User: The target is a bacterial nitrogen-fixing NifU domain protein.

Target sequence: MREQVEKALDTVRPILQADGGYVELVNILPSGIVQVRMSGACKGCPMAQMTLKSSIERAVKKMVPGIKAVEAV

Starting nanobody: QVQLVESGGGLVQAGGSLRLSCAASGFTESRRMQGWYRQAPGKEREFVAAIDLIDGTTYYADSVKGRFTISRDNAKNTVYLQMNSLKPEDTAVYYCAVAVLRLRRGPRLDMYWGQGTQVTVSS

Expert: All structures and outcomes here are computed predictions rather than measurements.

User: Numbering sequentially, round one changes the nanobody's Arg32 to Ser, Tyr59 to Lys, Arg108 to Ser and Leu109 to Asp. Respectively, these contact target Thr51 and Ser55; Met50; Ile15, faintly; and Ala48, Thr51 and Leu52. What happens to affinity?

Expert: Predicted affinity falls, and no reliable pose emerges. An acid in Leu109's largely nonpolar niche may be costly, but no replacement is isolated. The starting design remains the template.

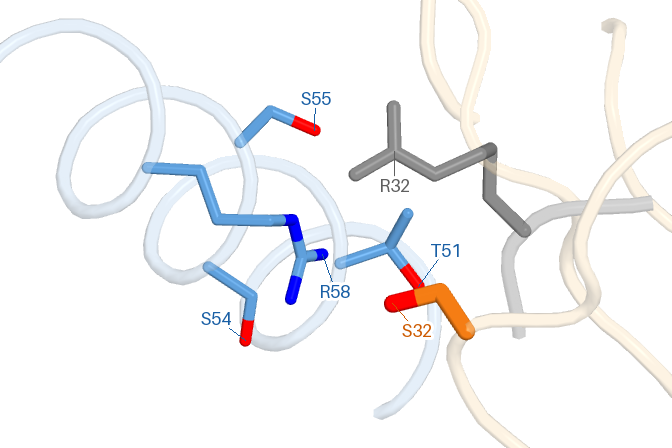
Arg32 to Ser near target Thr51, Ser54, Ser55 and Arg58, with the old side chain gray, the new orange and the target blue. Only one of the repeated predictions is pictured each time, with dashes for its possible hydrogen bonds; the description keeps to bonds found in a majority of the models.

User: Tyr59 rests against target Met50. Is Tyr59 to Asn favourable or unfavourable?

Expert: Neither; predicted binding is about the same, so the template stays. Asn still reaches Met50, suggesting the ring is dispensable.

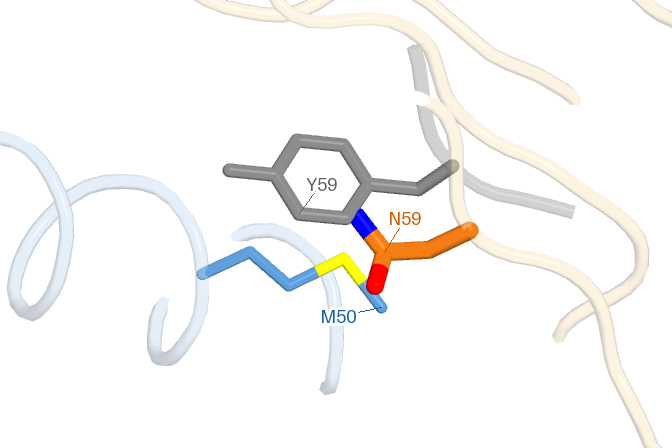
Tyr59 to Asn beside target Met50.

User: What are Gly35 to Pro and Tyr59 to Ile likely to do? Gly35 grazes target Met47, and Tyr59 meets Met50.

Expert: Likely diminish predicted binding. The pose is uncertain, though proline could distort the strand facing Met47.

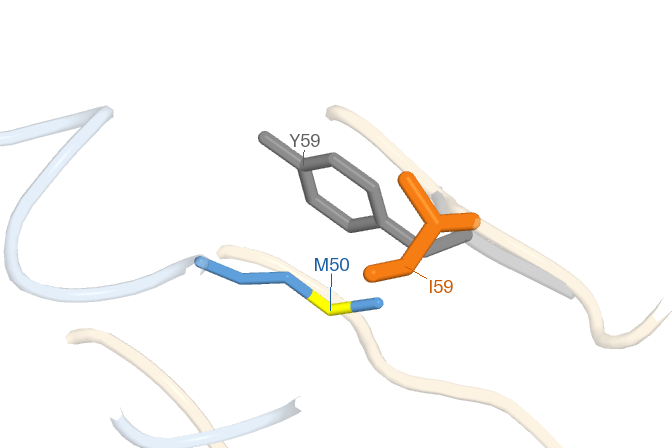
Tyr59 to Ile by target Met50, overlaid on the template's pose.

User: Gln34 skims target Met47, and Asp55 skims target Arg58. How does binding shift with Gln34 to Leu and Asp55 to Trp?

Expert: Downward in the model, with no dependable placement. Such marginal contacts don't explain the loss.

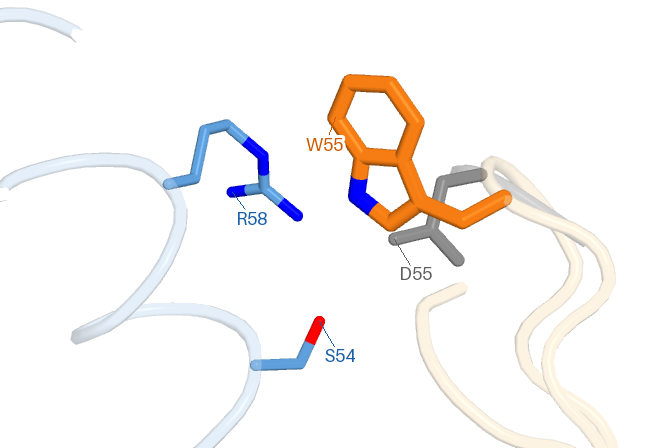
Asp55 to Trp near target Ser54 and Arg58.

User: Are Tyr59 to Leu and Leu109 to Gly an improvement? The originals cover target Met50 and the Ala48, Thr51 and Leu52 patch, respectively.

Expert: No, a predicted regression, without a settled pose. Glycine may leave that patch bare and loosen CDR3, though either replacement could be responsible.

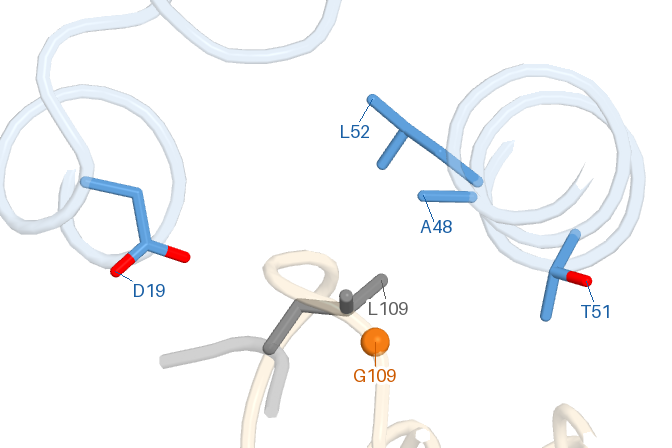
Leu109 to Gly near target Asp19, Ala48, Thr51 and Leu52.

User: Ala99 touches target Thr51, and Leu101 touches target Ile15. What do Ala99 to Asn and Leu101 to Ile do to affinity?

Expert: They raise predicted affinity, and both enter the template. Asn99 contacts Met47 and Thr51, hydrogen bonding to Thr51 and the target's Ala48 backbone, while Ile101 retains Ile15. The amide plausibly satisfies polar groups that alanine cannot, although the pair shares the credit.

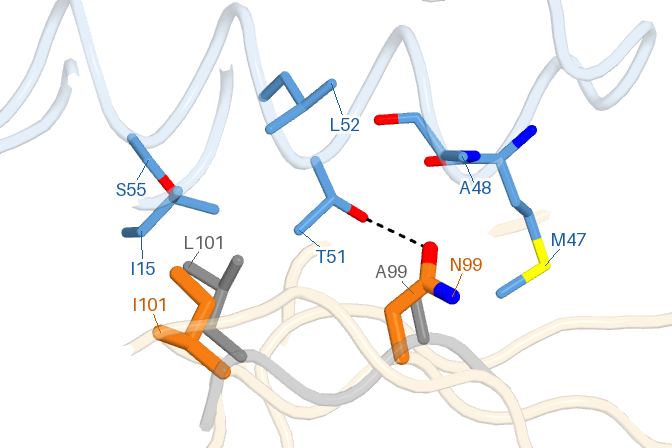
Ala99 to Asn and Leu101 to Ile amid target Ile15, Met47, Ala48, Thr51, Leu52 and Ser55.

User: Are Asp52 to Ser, Tyr59 to Val, Asn99 to Gln and Met111 to Val favourable? On the target, Asp52 bonds with Ser54 and Arg58, Tyr59 meets Met50, Asn99 bonds with Ala48 and Thr51, and Met111 touches Cys45 and Met47.

Expert: Unfavourable, by prediction, and the pose is unresolved. Serine gives up a salt bridge, and the longer glutamine may misplace its amide.

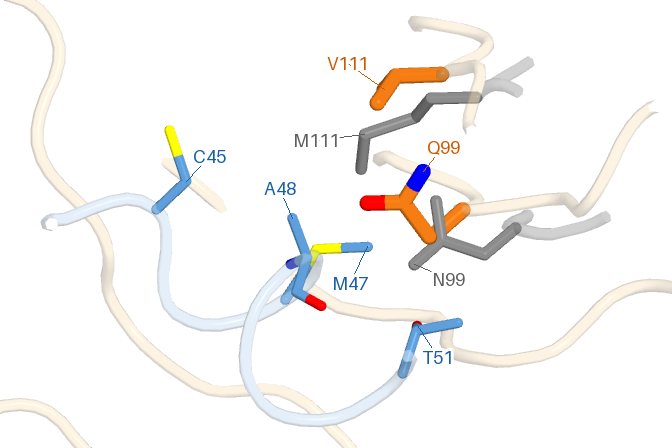
Asn99 to Gln and Met111 to Val near target Cys45, Met47, Ala48 and Thr51.

User: Leu109 lies against target Ala48, Thr51 and Leu52. What's Leu109 to Arg likely to do?

Expert: Greatly diminish predicted binding. No trustworthy pose results; perhaps this template cannot position the longer, charged side chain usefully.

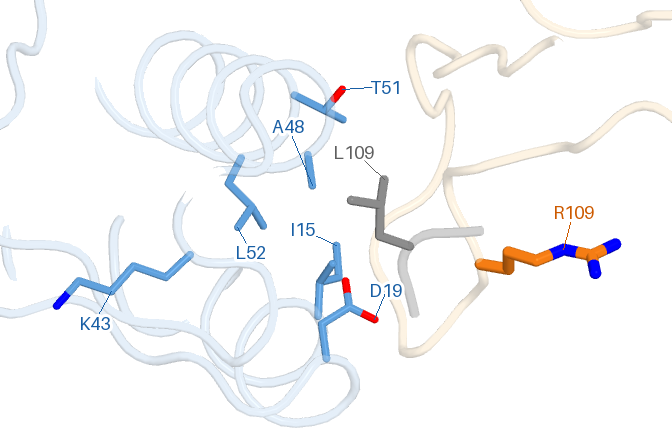
Leu109 to Arg near target Ile15, Asp19, Lys43, Ala48, Thr51 and Leu52.

User: How does binding shift with Asp52 to Gly, Tyr59 to Phe, Ala97 to Asp and Val98 to Phe? Asp52 holds target Ser54 and Arg58, Tyr59 meets Met50, and Ala97 and, faintly, Val98 touch Met47.

Expert: Sharply downward in the prediction, with no clear pose. Losing Asp52's bonds and burying a charge beside Met47 are both plausible causes.

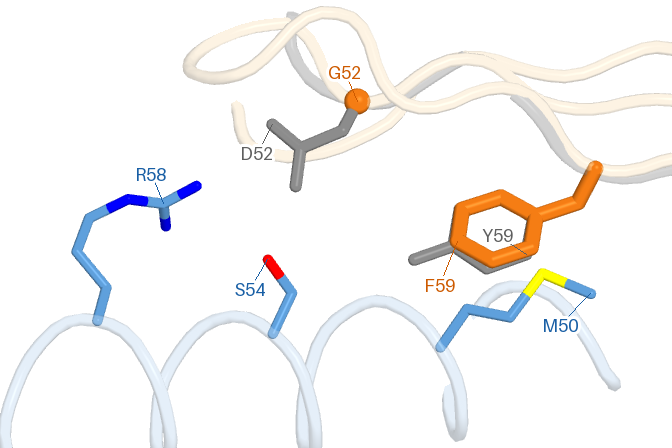
Tyr59 to Phe and Asp52 to Gly by target Met50, Ser54 and Arg58, overlaid on the template's pose.

User: Do Met33 to Arg, Asp52 to Glu, Asn99 to Thr and Arg108 to Tyr improve things? Met33 spans target Met47, Met50 and Thr51; Asp52 and Asn99 make the bonds already described; Arg108 brushes target Ile15 and Ala18.

Expert: No, a large predicted regression, leaving the placement uncertain. Arginine may suit Met33's central, greasy site poorly, though it isn't tested alone.

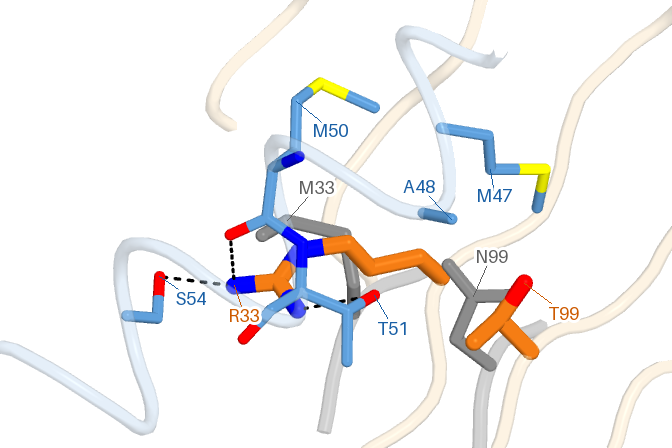
Met33 to Arg and Asn99 to Thr near target Met47, Ala48, Met50, Thr51 and Ser54.

User: Ile54 leans on target Arg58, and Leu109 on Ala48, Thr51 and Leu52. What do Ile54 to Trp and Leu109 to Arg do to affinity?

Expert: They reduce predicted affinity, without a convincing pose. Tryptophan evidently isn't enough to make Arg109 workable here.

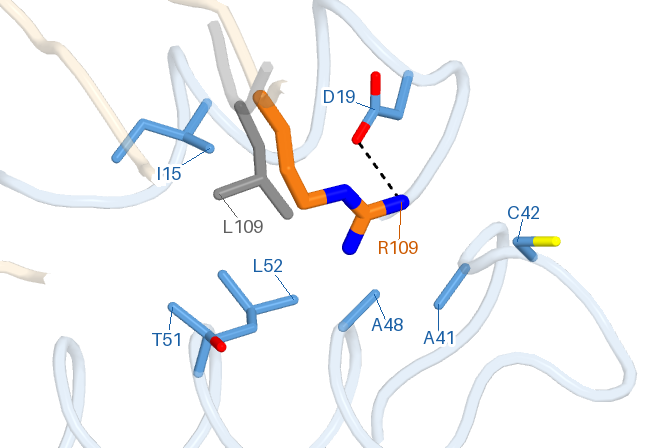
Leu109 to Arg near target Ile15, Asp19, Ala41, Cys42, Ala48, Thr51 and Leu52.

User: Are Arg32 to Asp, Ile54 to Trp, Ala97 to Asn and Leu103 to Arg favourable? Arg32 sits near the like-charged target Arg58, which Ile54 touches. Ala97 meets target Met47, and Leu103 has no lasting contact.

Expert: Strongly favourable in the prediction; all four join the template. Asp32 forms a salt bridge with Arg58, Trp54 lies against that arginine, Asn97 retains Met47, and Arg103 hydrogen bonds to target Ser55. Nanobody Pro107 leaves target Ile15. Turning repulsion into attraction probably helps, but individual contributions are unresolved.

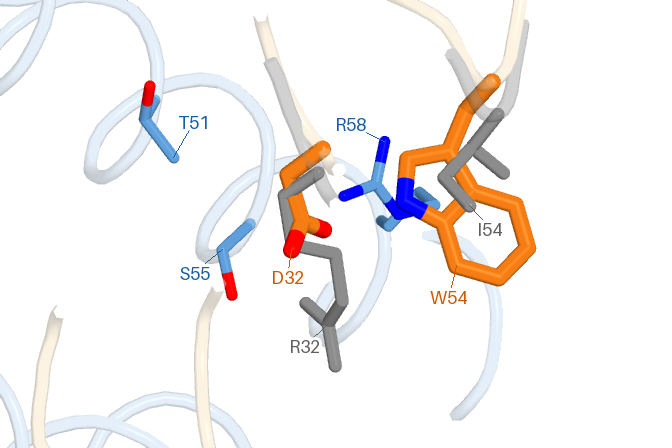
Arg32 to Asp and Ile54 to Trp near target Thr51, Ser55 and Arg58.

User: What are Gln34 to Met, Trp54 to Ile, Asn97 to Ala and Ile101 to Leu likely to do? Respectively, the originals touch target Met47, lightly; Arg58; Met47; and Ile15 and Thr51.

Expert: Likely diminish predicted binding. All four keep their partners. Nanobody Asp55 gains a salt bridge to target Arg58, and Tyr59 a hydrogen bond to target Ser54, but framework Tyr37 and Phe47 lose target Cys45 and Met47, respectively. Poorer packing may outweigh the added bonds.

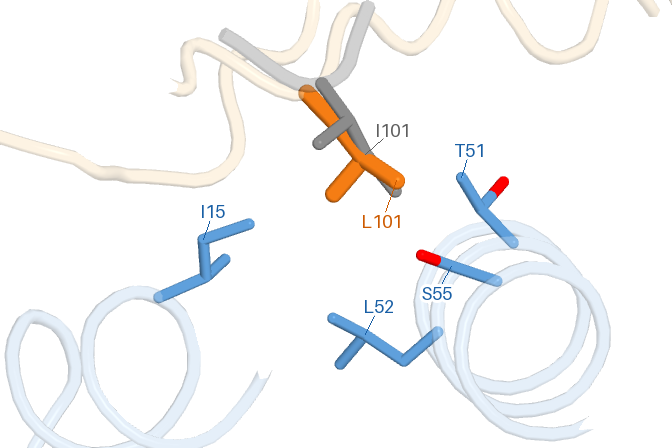
Ile101 to Leu among target Ile15, Thr51, Leu52 and Ser55.

User: Leu109 still covers target Ala48, Thr51 and Leu52. How does binding shift with Leu109 to Arg on this template?

Expert: Upward in the model, so Arg109 is carried forward. It keeps those contacts and adds a salt bridge to target Asp19. Ile101 gains target Ser55, while Tyr37 loses Cys45 and nanobody Asp55 nears the like-charged target Glu57. Arginine's stem can mimic leucine while its tip reaches the acid. Its earlier losses suggest it needs support from Asp32, Asn97 or Arg103, all absent then.

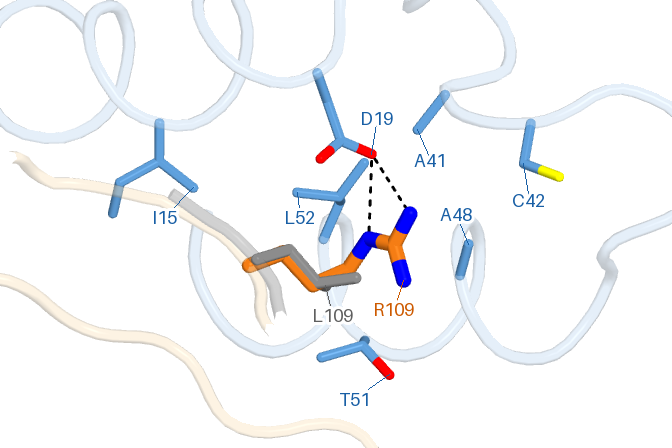
Leu109 to Arg near target Ile15, Asp19, Ala41, Cys42, Ala48, Thr51 and Leu52.

User: Are Asp32 to Ala, Gly35 to Thr, Ile101 to Val and Arg109 to Asn an improvement? Asp32 pairs with target Arg58, and Arg109 with Asp19; Gly35 grazes Met47; Ile101 touches Ile15, Thr51 and Ser55.

Expert: No, a steep predicted regression with no credible pose. Removing both salt bridges is a likely contributor.

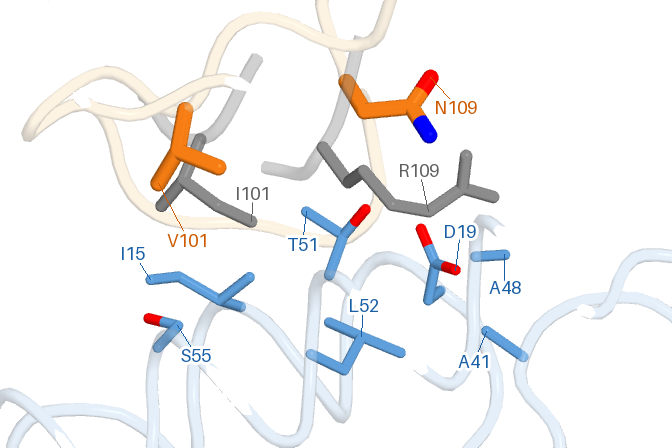
Arg109 to Asn and Ile101 to Val by target Ile15, Asp19, Ala41, Ala48, Thr51, Leu52 and Ser55, overlaid on the template's pose.

User: Tyr59 meets target Met50, and Arg108 brushes Ile15 and Ala18. What do Tyr59 to Asp and Arg108 to Lys do to affinity?

Expert: They greatly reduce predicted affinity, and the pose is undetermined. A charge may suit Met50 less than neutral asparagine does, but Lys108 could also matter.

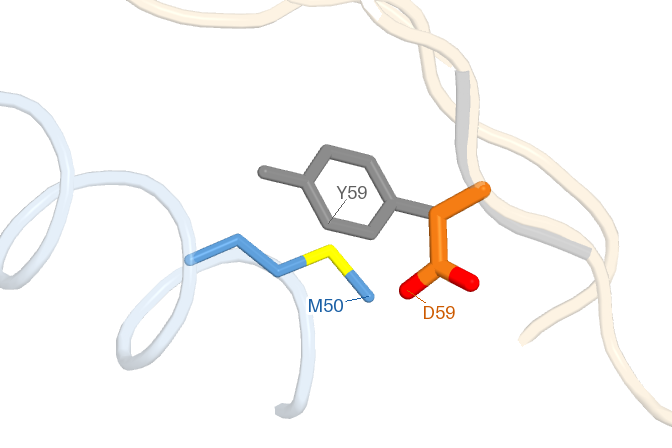
Tyr59 to Asp by target Met50, overlaid on the template's pose.

User: Is Arg108 to His favourable, given arginine's glancing contact with target Ile15 and Ala18?

Expert: Strongly unfavourable, by prediction. Histidine only grazes Ala18, Ile101 loses target Ser55, and Pro107 moves from target Pro14 to Ile15. These small changes hardly explain the drop; Arg108 may help shape CDR3.

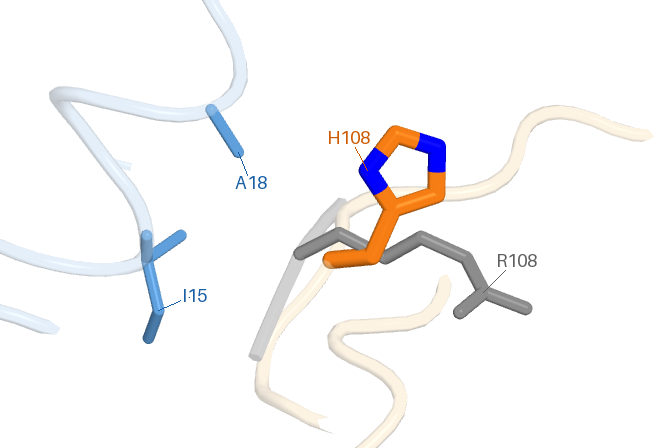
Arg108 to His near target Ile15 and Ala18.

User: Which design is best overall, and what does this target want?

Expert: The best carries Asp32, Trp54, Asn97, Asn99, Ile101, Arg103 and Arg109. It has a confidently modelled interface and far better predicted binding than the start.

Final nanobody: QVQLVESGGGLVQAGGSLRLSCAASGFTESRDMQGWYRQAPGKEREFVAAIDLWDGTTYYADSVKGRFTISRDNAKNTVYLQMNSLKPEDTAVYYCNVNVIRRRRGPRRDMYWGQGTQVTVSS

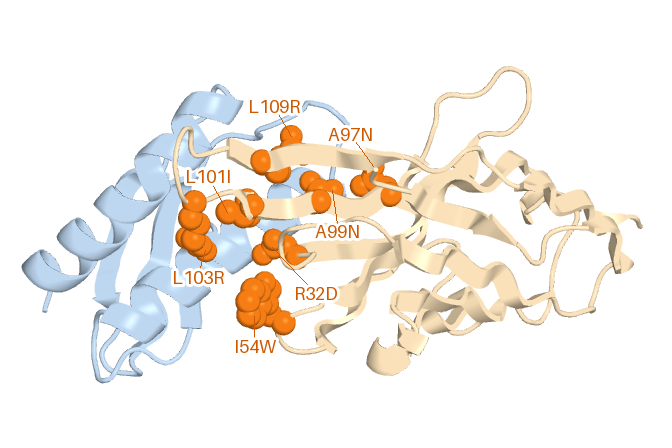
The final complex, with the target pale blue, the nanobody pale orange and side chains differing from the start as orange spheres.

The predictions favor uncharged packing around target Pro46, Met47, Met50 and Thr51, supplied by nanobody Met33, Tyr37, Phe47, Ala50, Tyr59, Asn97 and Asn99, although Asn99's hydrogen bonds do not persist in the final model. Nonpolar Ile101 covers target Ile15.

Around that core, they favor complementary polar groups: nanobody Asp32 and Asp52, alongside aromatic Trp54, at target Arg58; Arg103 at target Ser55; and Arg109 at target Asp19, once the other replacements are in place.

They disfavor histidine at nanobody position 108 and, on evidence from combined replacements only, losing Asp52, shortening residue 109, enlarging Gly35 or placing charges against the target's methionines.